Side-chain swaps in a nanobody against a DUF5082 domain-containing protein

The target was a DUF5082 domain-containing protein, possibly a single domain of it.

Target sequence: MKELNTLKSMQETLQKMQGRRHELRSALNIIKGGTQKKFTLHAGDIKFDLCGEMDRGYTYNMKECYNMVKLGLIKGLDKQIDEMEDAIALQKADIILEMQAIQASLNK

Starting nanobody, numbered sequentially rather than by an antibody scheme: QVQLVESGGGLVQAGGSLRLSCAASGSISSGHARGWYRQAPGKQRELVAAIISSGITTYADSVKGRFTLSRDNAKNTVYLQMNSLKPEDTAVYYCNVFESNKYWGQGTQVTVSS

Predicted structure:
């Protein structure tokens, strides 16, 4: 039944969205908790480490840049999680509507 | 405590229009999705339409093209514009925060005569 395949696809999409939300929430909790010591940035082929403390072998610390990246990540992730909450709510509503349509078809 | 008040129902002839309102009071976050539901006698309550914080809407197939859901964030109110009404639309209409099992109001009766 074509409608049941559509519902299955919608539920698979919801599971992917919920998994992504979990990933974003986990990243946010780690960043807010302050347990990580550095951020690693990749800009094309360049790998760049931002440490909140002086690393051995460097002549300066990156504390100010580390703090600004941390604050920016927290703000950005909060916003993306809010947008994901909206997208998930819409997907759930569409699934409910599809289930209602299938039930109505079966009661004919 | 959160309260949702439905209004705007009534008796109309088939082909007519009504506009339902759902005013929220209390501590509902402005970002929560809201849904309009209906329950006809002897039937289960069903979702009719939902609107998310960005204003995107979704509708049951039975009402697509006839019903329009909108929101006024300044008034913390959502509206359901119902056009081209059919006798099959006769029901008590409820609004709620989407996925909430709490705060169901008394609803507003819509009766569409043939």

All structures and changes in binding were computed predictions, and none was checked by experiment.

The first variant, A33L+Y59S, changed binder Ala33 in CDR1, which grazed target Ala89, and binder Tyr59 in CDR2, which grazed target Leu97. Its predicted bond with the target was far weaker than that of the starting design, which remained the running best. No reliable binding pose emerged. Leucine may have crowded the target helix, but the effects of the two swaps could not be separated.

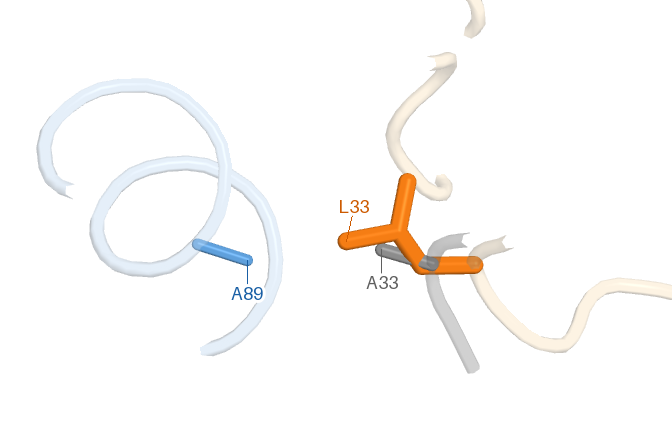
A33L overlaid on the earlier pose near target Ala89, with the old side chain in gray, the new one in orange and the target in blue. These views use one predicted model apiece and draw its polar contacts as dashes; only those that persist from model to model count as bonds in the text.

A33G+I56R removed the methyl group of binder Ala33 beside target Ala89 and replaced Ile56 in CDR2, which rested on target Leu90. Introducing the pair was predicted to raise binding, and this variant became the running best. Arg56 still lay against Leu90, probably through the hydrocarbon part of its side chain. Binder Ile52 gained contact with target Ala89, while binder Phe98 lost it and binder Leu47 lost target Ala93. Glycine may have let the loops settle differently, or arginine may have suited the acidic surface nearby.

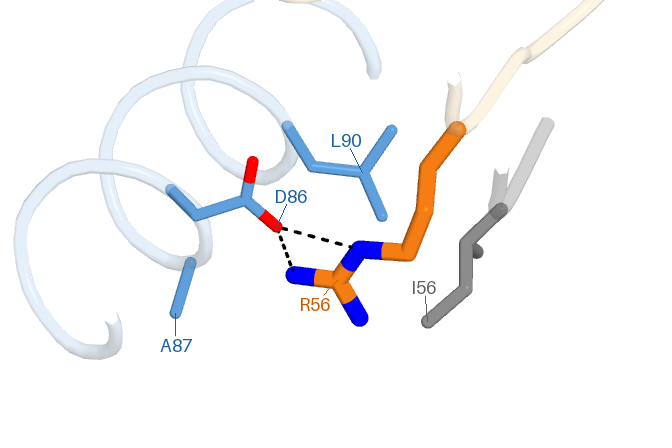
I56R with target Asp86, Ala87 and Leu90.

S54N+T58G altered two hydroxyl-bearing residues in CDR2. Ser54 hydrogen-bonded to target Asp86 through both backbone and side chain, while Thr58 lay against target Leu90 and Leu97 and hydrogen-bonded to Asp94. The binder's modelled hold on the target was far weaker, and the swaps were dropped. The variant could not be placed with confidence. Glycine offers neither the hydroxyl nor the methyl of threonine, a plausible cause, although Asn54 may also have contributed.

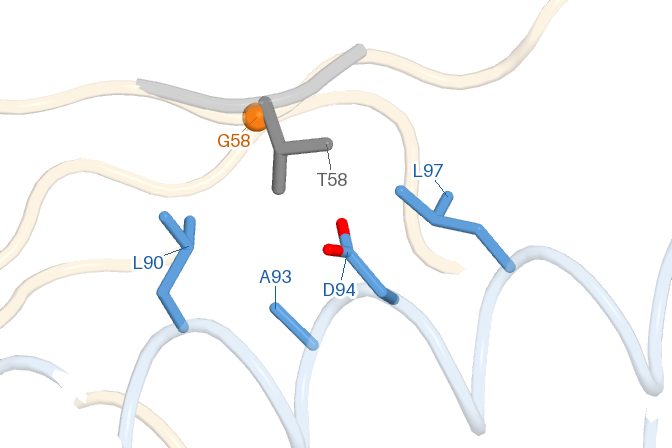
T58G with target Leu90, Ala93, Asp94 and Leu97.

I52T+R56I+F98L changed Ile52 in CDR2, which touched target Asp86, Ala89 and Leu90, reverted binder Arg56 on Leu90, and replaced Phe98 in CDR3, which covered target Lys92, Ala93 and Ile96. Owing to these swaps, the predicted complex weakened greatly, and the running best stood. No dependable pose was found. Ile56 had been compatible with binding in the starting model, so suspicion fell more on the polar threonine in a largely nonpolar patch, or on the shape of Leu98.

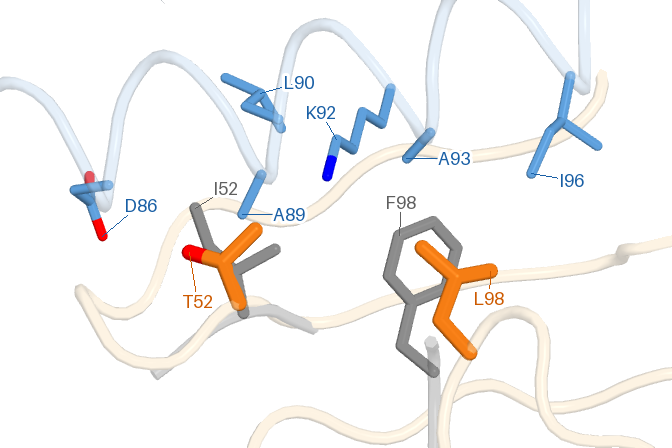
I52T+F98L overlaid on the earlier pose, with target Asp86, Ala89, Leu90, Lys92, Ala93 and Ile96.

S53V+R56N+E99R involved binder Ser53, at the edge of target Asp86, binder Arg56 on target Leu90, and Glu99 in CDR3, which formed a salt bridge with target Lys92. In the prediction, the combination seemed to hurt binding severely, and it was set aside. Val53 remained marginal, Asn56 hardly reached Leu90, and Arg99 had no lasting contact. Placing a positive charge near Lys92 and shortening the side chain over Leu90 were both likely costs.

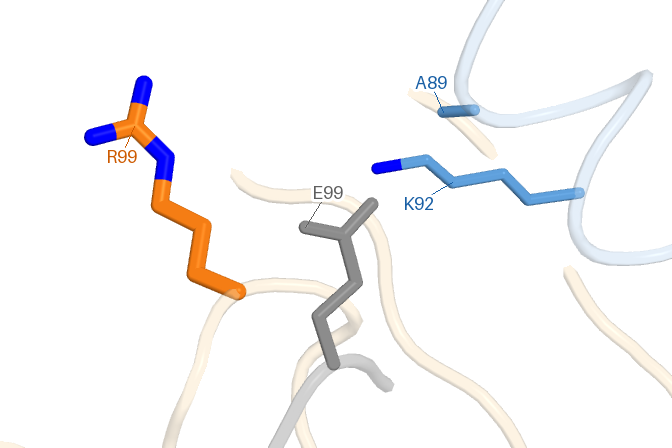
E99R with target Ala89 and Lys92.

I52F+S54R+E99D enlarged binder Ile52, seated on target Asp86, Ala89 and Leu90, and binder Ser54, hydrogen-bonded to Asp86. It also shortened binder Glu99, the partner of target Lys92. The computed bond with the target was far weaker than in the running best, which was retained. There was no trustworthy pose to inspect. Two bulky residues may have kept CDR2 off the helix, outweighing any attraction between arginine and Asp86.

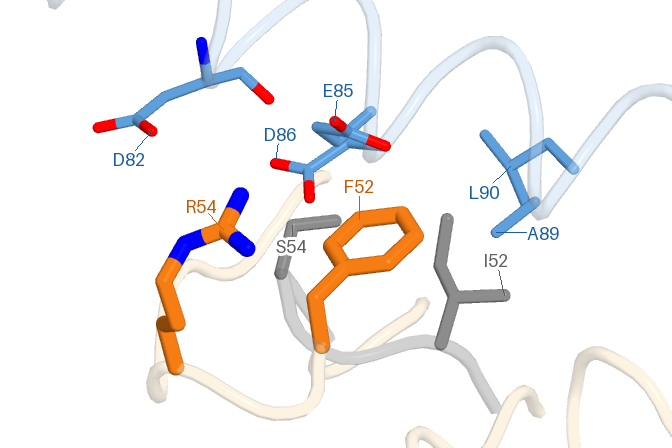
I52F+S54R with target Asp82, Glu85, Asp86, Ala89 and Leu90.

S54Y+T58E replaced binder Ser54 and Thr58, the hydrogen-bond partners of target Asp86 and Asp94, respectively. Introducing these swaps was predicted to lower binding sharply, and neither was kept. The binder's position was left uncertain. Glutamate would bring a negative charge toward Asp94, and tyrosine would need much more room than serine, so either could have been responsible.

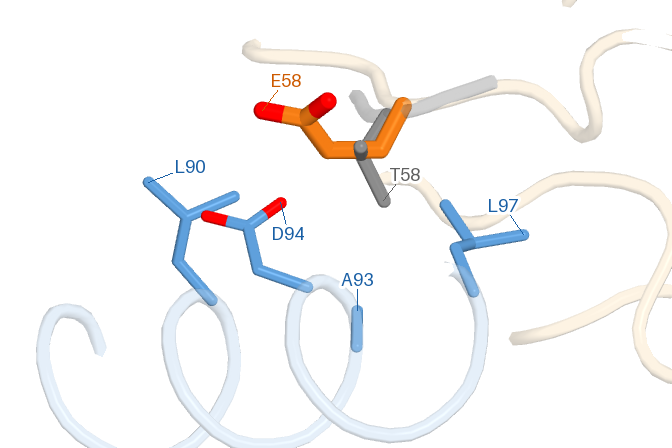
T58E with target Leu90, Ala93, Asp94 and Leu97.

Y59H changed only binder Tyr59, which brushed target Leu97. The binder's predicted hold was essentially unchanged, and the running best kept its tyrosine. His59 made the same glancing contact, suggesting that either ring could occupy this peripheral position.

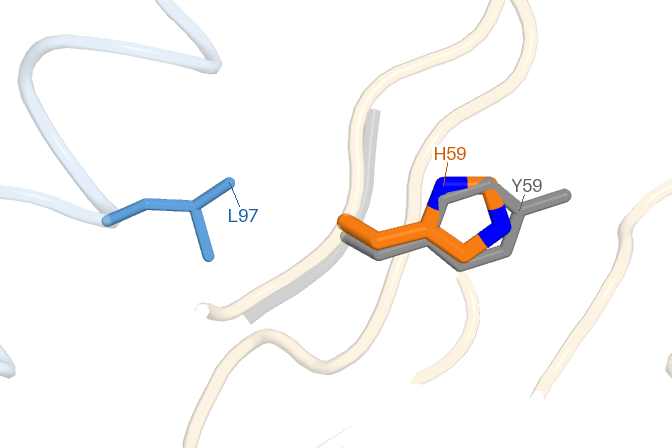
Y59H with target Leu97.

I52V+F98I+N101D trimmed binder Ile52, on target Asp86, Ala89 and Leu90, and binder Phe98, on target Lys92, Ala93 and Ile96. It also changed Asn101 in CDR3, which had no persistent contact. With these swaps, the modelled complex strengthened, and all three were carried forward. Val52 kept the same partners, Ile98 rested on Ala93 alone, and Asp101 stayed off the target. Binder Leu47 regained Ala93, binder Ser53 formed a backbone hydrogen bond to Asp86, and binder Thr58 settled against target Asp94. Smaller branched, nonpolar residues may have allowed closer seating, although no single swap could be credited.

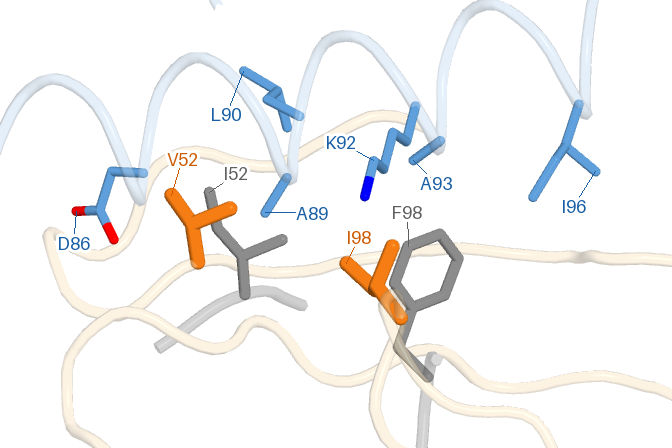
I52V+F98I with target Asp86, Ala89, Leu90, Lys92, Ala93 and Ile96.

G33L added a side chain at binder Gly33, which only skimmed target Ala89. The swap seemed to hurt predicted binding and was not adopted. Leu33 did press against Ala89, but binder Val52 lost that contact, binder Ser53 lost its backbone bond to target Asp86, and binder Ile98 left target Ala93. Leucine apparently acted as a wedge, gaining a local contact at its neighbours' expense.

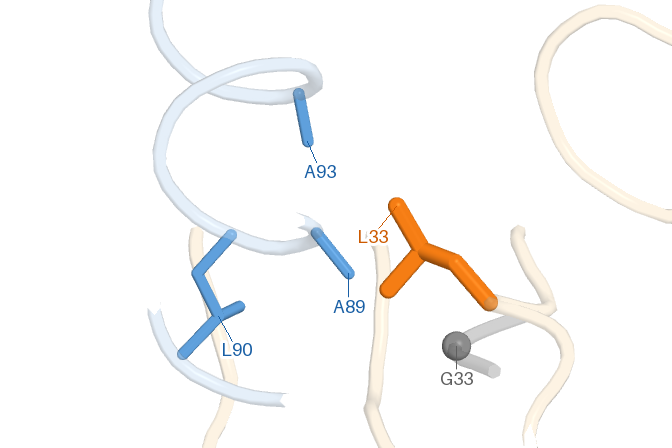
G33L with target Ala89, Leu90 and Ala93.

I98M exchanged binder Ile98, resting on target Ala93, for an unbranched residue. The predicted bond was about as strong as in the running best, so isoleucine stayed. Met98 also contacted Ala93, suggesting that a flexible nonpolar chain of similar size could cover this small patch equally well.

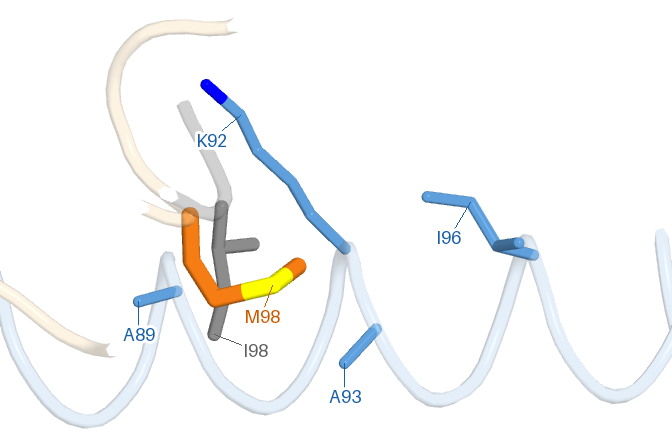
I98M with target Ala89, Lys92, Ala93 and Ile96.

G31F put an aromatic ring on Gly31 in CDR1, which had only faint contact with target Asp86. Introducing it was predicted to raise binding, and the variant became the running best. Phe31 itself made no stable contact with the target. Its neighbour His32 gained a hydrogen bond to target Asp82, while binder Ser53 lost one to Asp86. Direct contacts at the swapped position did not explain the gain; replacing a flexible glycine may have favored a loop shape that presented His32 better.

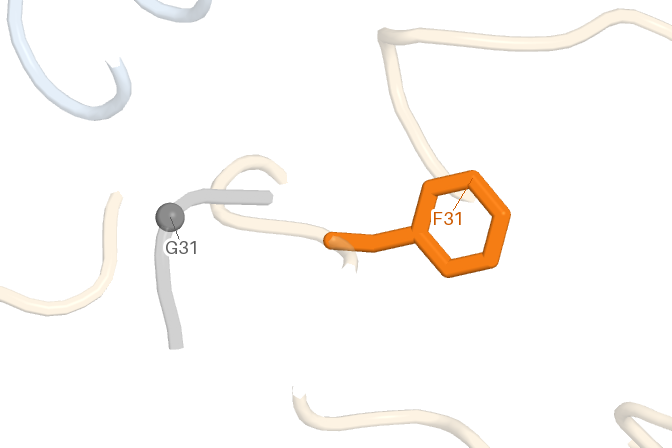
G31F with the old binder overlaid on the new pose and no target residue near enough to draw.

G33S placed a small polar side chain at binder Gly33, still at the margin of target Ala89. The binder's computed hold was weaker, and glycine was retained. Ser33 likewise only grazed Ala89, while binder His32 no longer lay against target Asp86. Together with G33L, this suggested that the position needed either the minimal size of glycine or its backbone freedom.

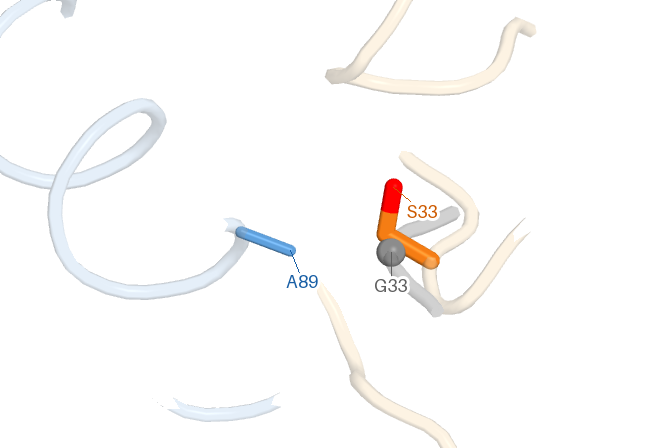
G33S with target Ala89.

H32R+V52T+I98L replaced binder His32, which hydrogen-bonded to target Asp82 and Asp86 and touched Glu85. It also changed binder Val52, on target Asp86, Ala89 and Leu90, and binder Ile98, now on target Lys92 and Ala93. Owing to these swaps, the predicted complex weakened, and the running best stood. Arg32 formed salt bridges with both aspartates and touched Glu85 and Ala89, but Thr52 lost Ala89 and Leu98 merely brushed it. The new charge pairs apparently did not repay the lost nonpolar packing.

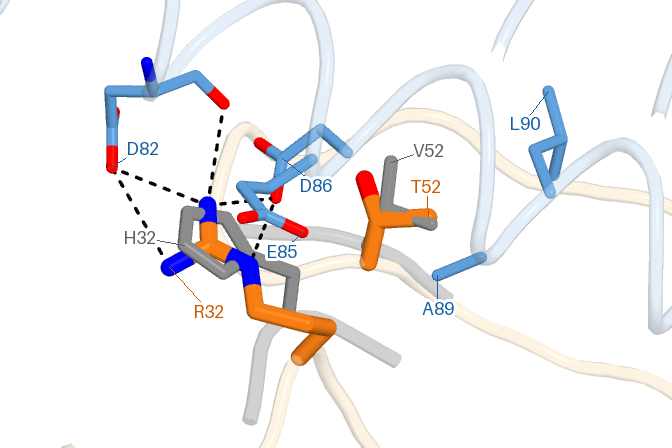
H32R+V52T with target Asp82, Glu85, Asp86, Ala89 and Leu90.

S54E changed binder Ser54, whose backbone and side chain both bonded to target Asp86. The swap seemed to matter little for predicted binding and was not carried forward. Glu54 kept the backbone bond and lay against Asp86 despite their like charges, while binder His32 lost its bond to target Asp82. The serine hydroxyl thus appeared dispensable, with added packing perhaps offsetting the repulsion.

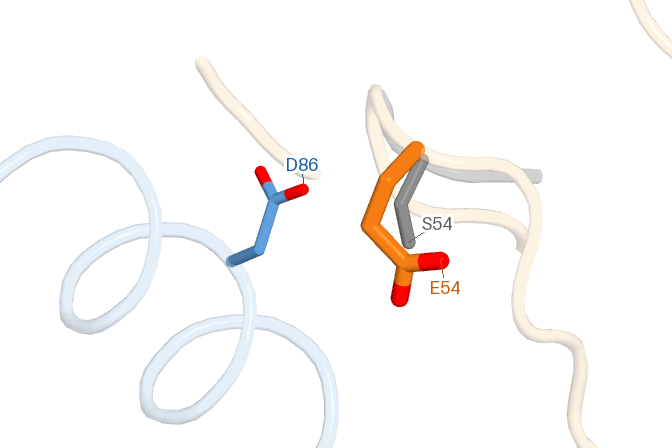
S54E with target Asp86.

G33H+S54M+R56Q altered binder Gly33 near target Ala89, binder Ser54 at target Asp86 and binder Arg56 on target Leu90. The modelled bond was far weaker than in the running best, and the variant was discarded. The binder adopted a different pose. His33 touched target Met10, Asp94 and Glu98, hydrogen-bonding to the last; Met54 met target Glu3, Ala101, Ile102 and Ser105; and Gln56 also reached Ala101. Histidine may not have fitted the original site, consistent with the single swaps of Gly33, though its effect was not isolated.

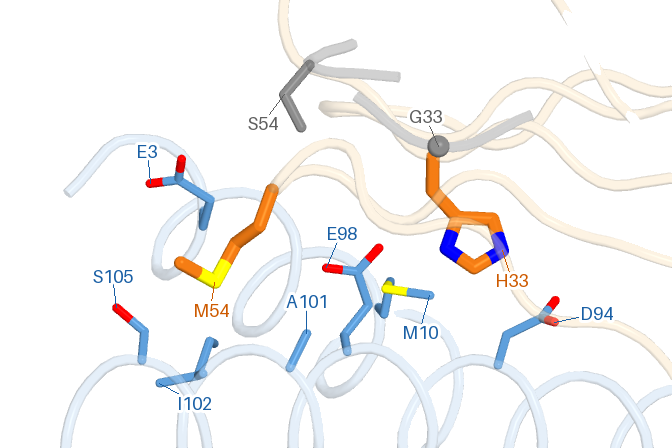
G33H+S54M with the old binder overlaid on the new pose, showing target Glu3, Met10, Asp94, Glu98, Ala101, Ile102 and Ser105.

H32R+T57F+E99L changed binder His32, set against target Asp82, Glu85 and Asp86, and Thr57 in CDR2, which grazed target Leu90. It also replaced binder Glu99, which by now only skimmed target Ala89. Introducing the set was predicted to lower binding greatly, and it was rejected. No credible pose was available to explain the loss. Arg32 had reached the acidic patch in an earlier variant, so the two new hydrophobic residues, or the combination, may have been at fault.

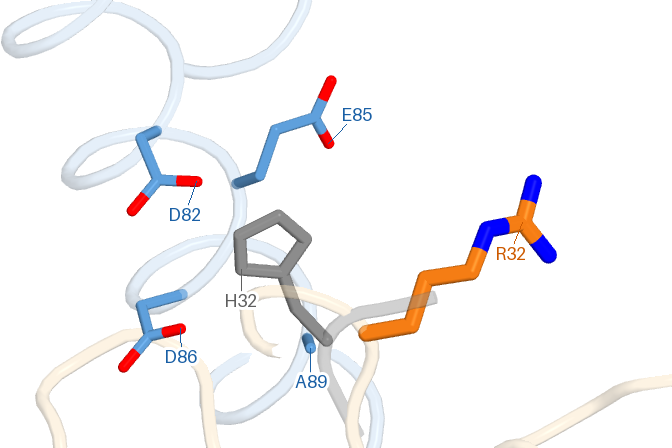
H32R overlaid on the earlier pose, with target Asp82, Glu85, Asp86 and Ala89.

S54H+I98K+E99D replaced binder Ser54 at target Asp86, binder Ile98 on target Lys92 and Ala93, and binder Glu99 at the edge of target Ala89. The binder's predicted hold was far weaker, and the running best was retained. The variant could not be reliably positioned. Lys98 would put a positive charge near Lys92, at a site where nonpolar isoleucine and methionine had both served, making it a plausible but unproven cause.

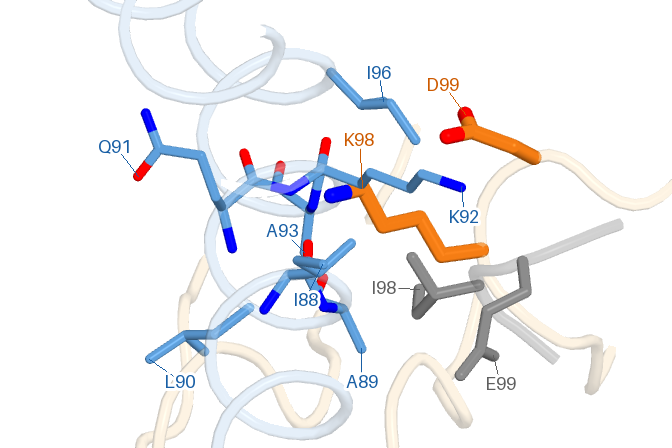
I98K+E99D overlaid on the earlier pose, with target Ile88 through Ala93 and Ile96.

The best design overall carried G31F+A33G+I52V+I56R+F98I+N101D. It was predicted to bind far better than the starting nanobody, and its interface was modelled with confidence.

Final sequence: QVQLVESGGGLVQAGGSLRLSCAASGSISSFHGRGWYRQAPGKQRELVAAIVSSGRTTYADSVKGRFTLSRDNAKNTVYLQMNSLKPEDTAVYYCNVIESDKYWGQGTQVTVSS

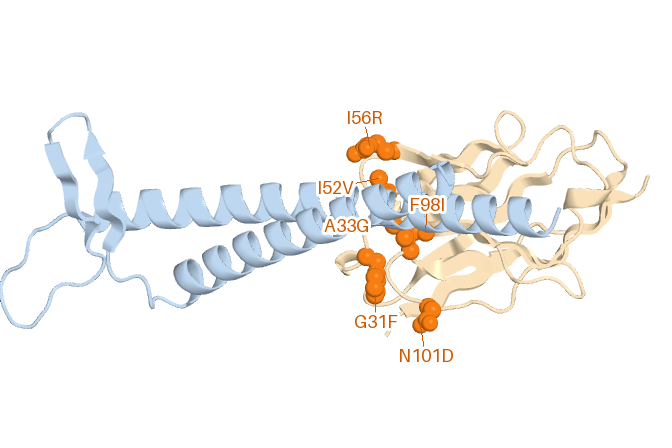
The whole final complex, with the target in pale blue, the binder in pale orange and side chains that differ from the start as orange spheres.

Overall, the predictions favored a binder seated closely along the target helix from Asp82 to Gln100. The acidic end suited hydrogen-bond donors: binder His32 engaged target Asp82 and Asp86, and the backbones of binder Ser53 and Ser54 also bonded to Asp86. The middle, around target Ala89, Leu90 and Ala93, suited modest nonpolar side chains, with valine at binder position 52 and isoleucine or methionine at 98, while binder Arg56 covered Leu90. Farther along, binder Thr58 combined a hydrogen bond to target Asp94 with packing against target Leu90 and Leu97. Framework Leu47 covered target Ala93, Ile96 and Leu97 and made a backbone bond to Gln100.

Within CDR1, the predictions favored glycine at 33 and phenylalanine at 31, the latter apparently acting indirectly. The clearest thing to avoid was a side chain in place of binder Gly33. Less certainly, because the swaps came in groups, they disfavored polar or bulky residues at binder position 52, glycine or glutamate at 58, leucine or lysine at 98, and replacement of Glu99. New contacts, even salt bridges, brought no predicted benefit when the surrounding packing was lost.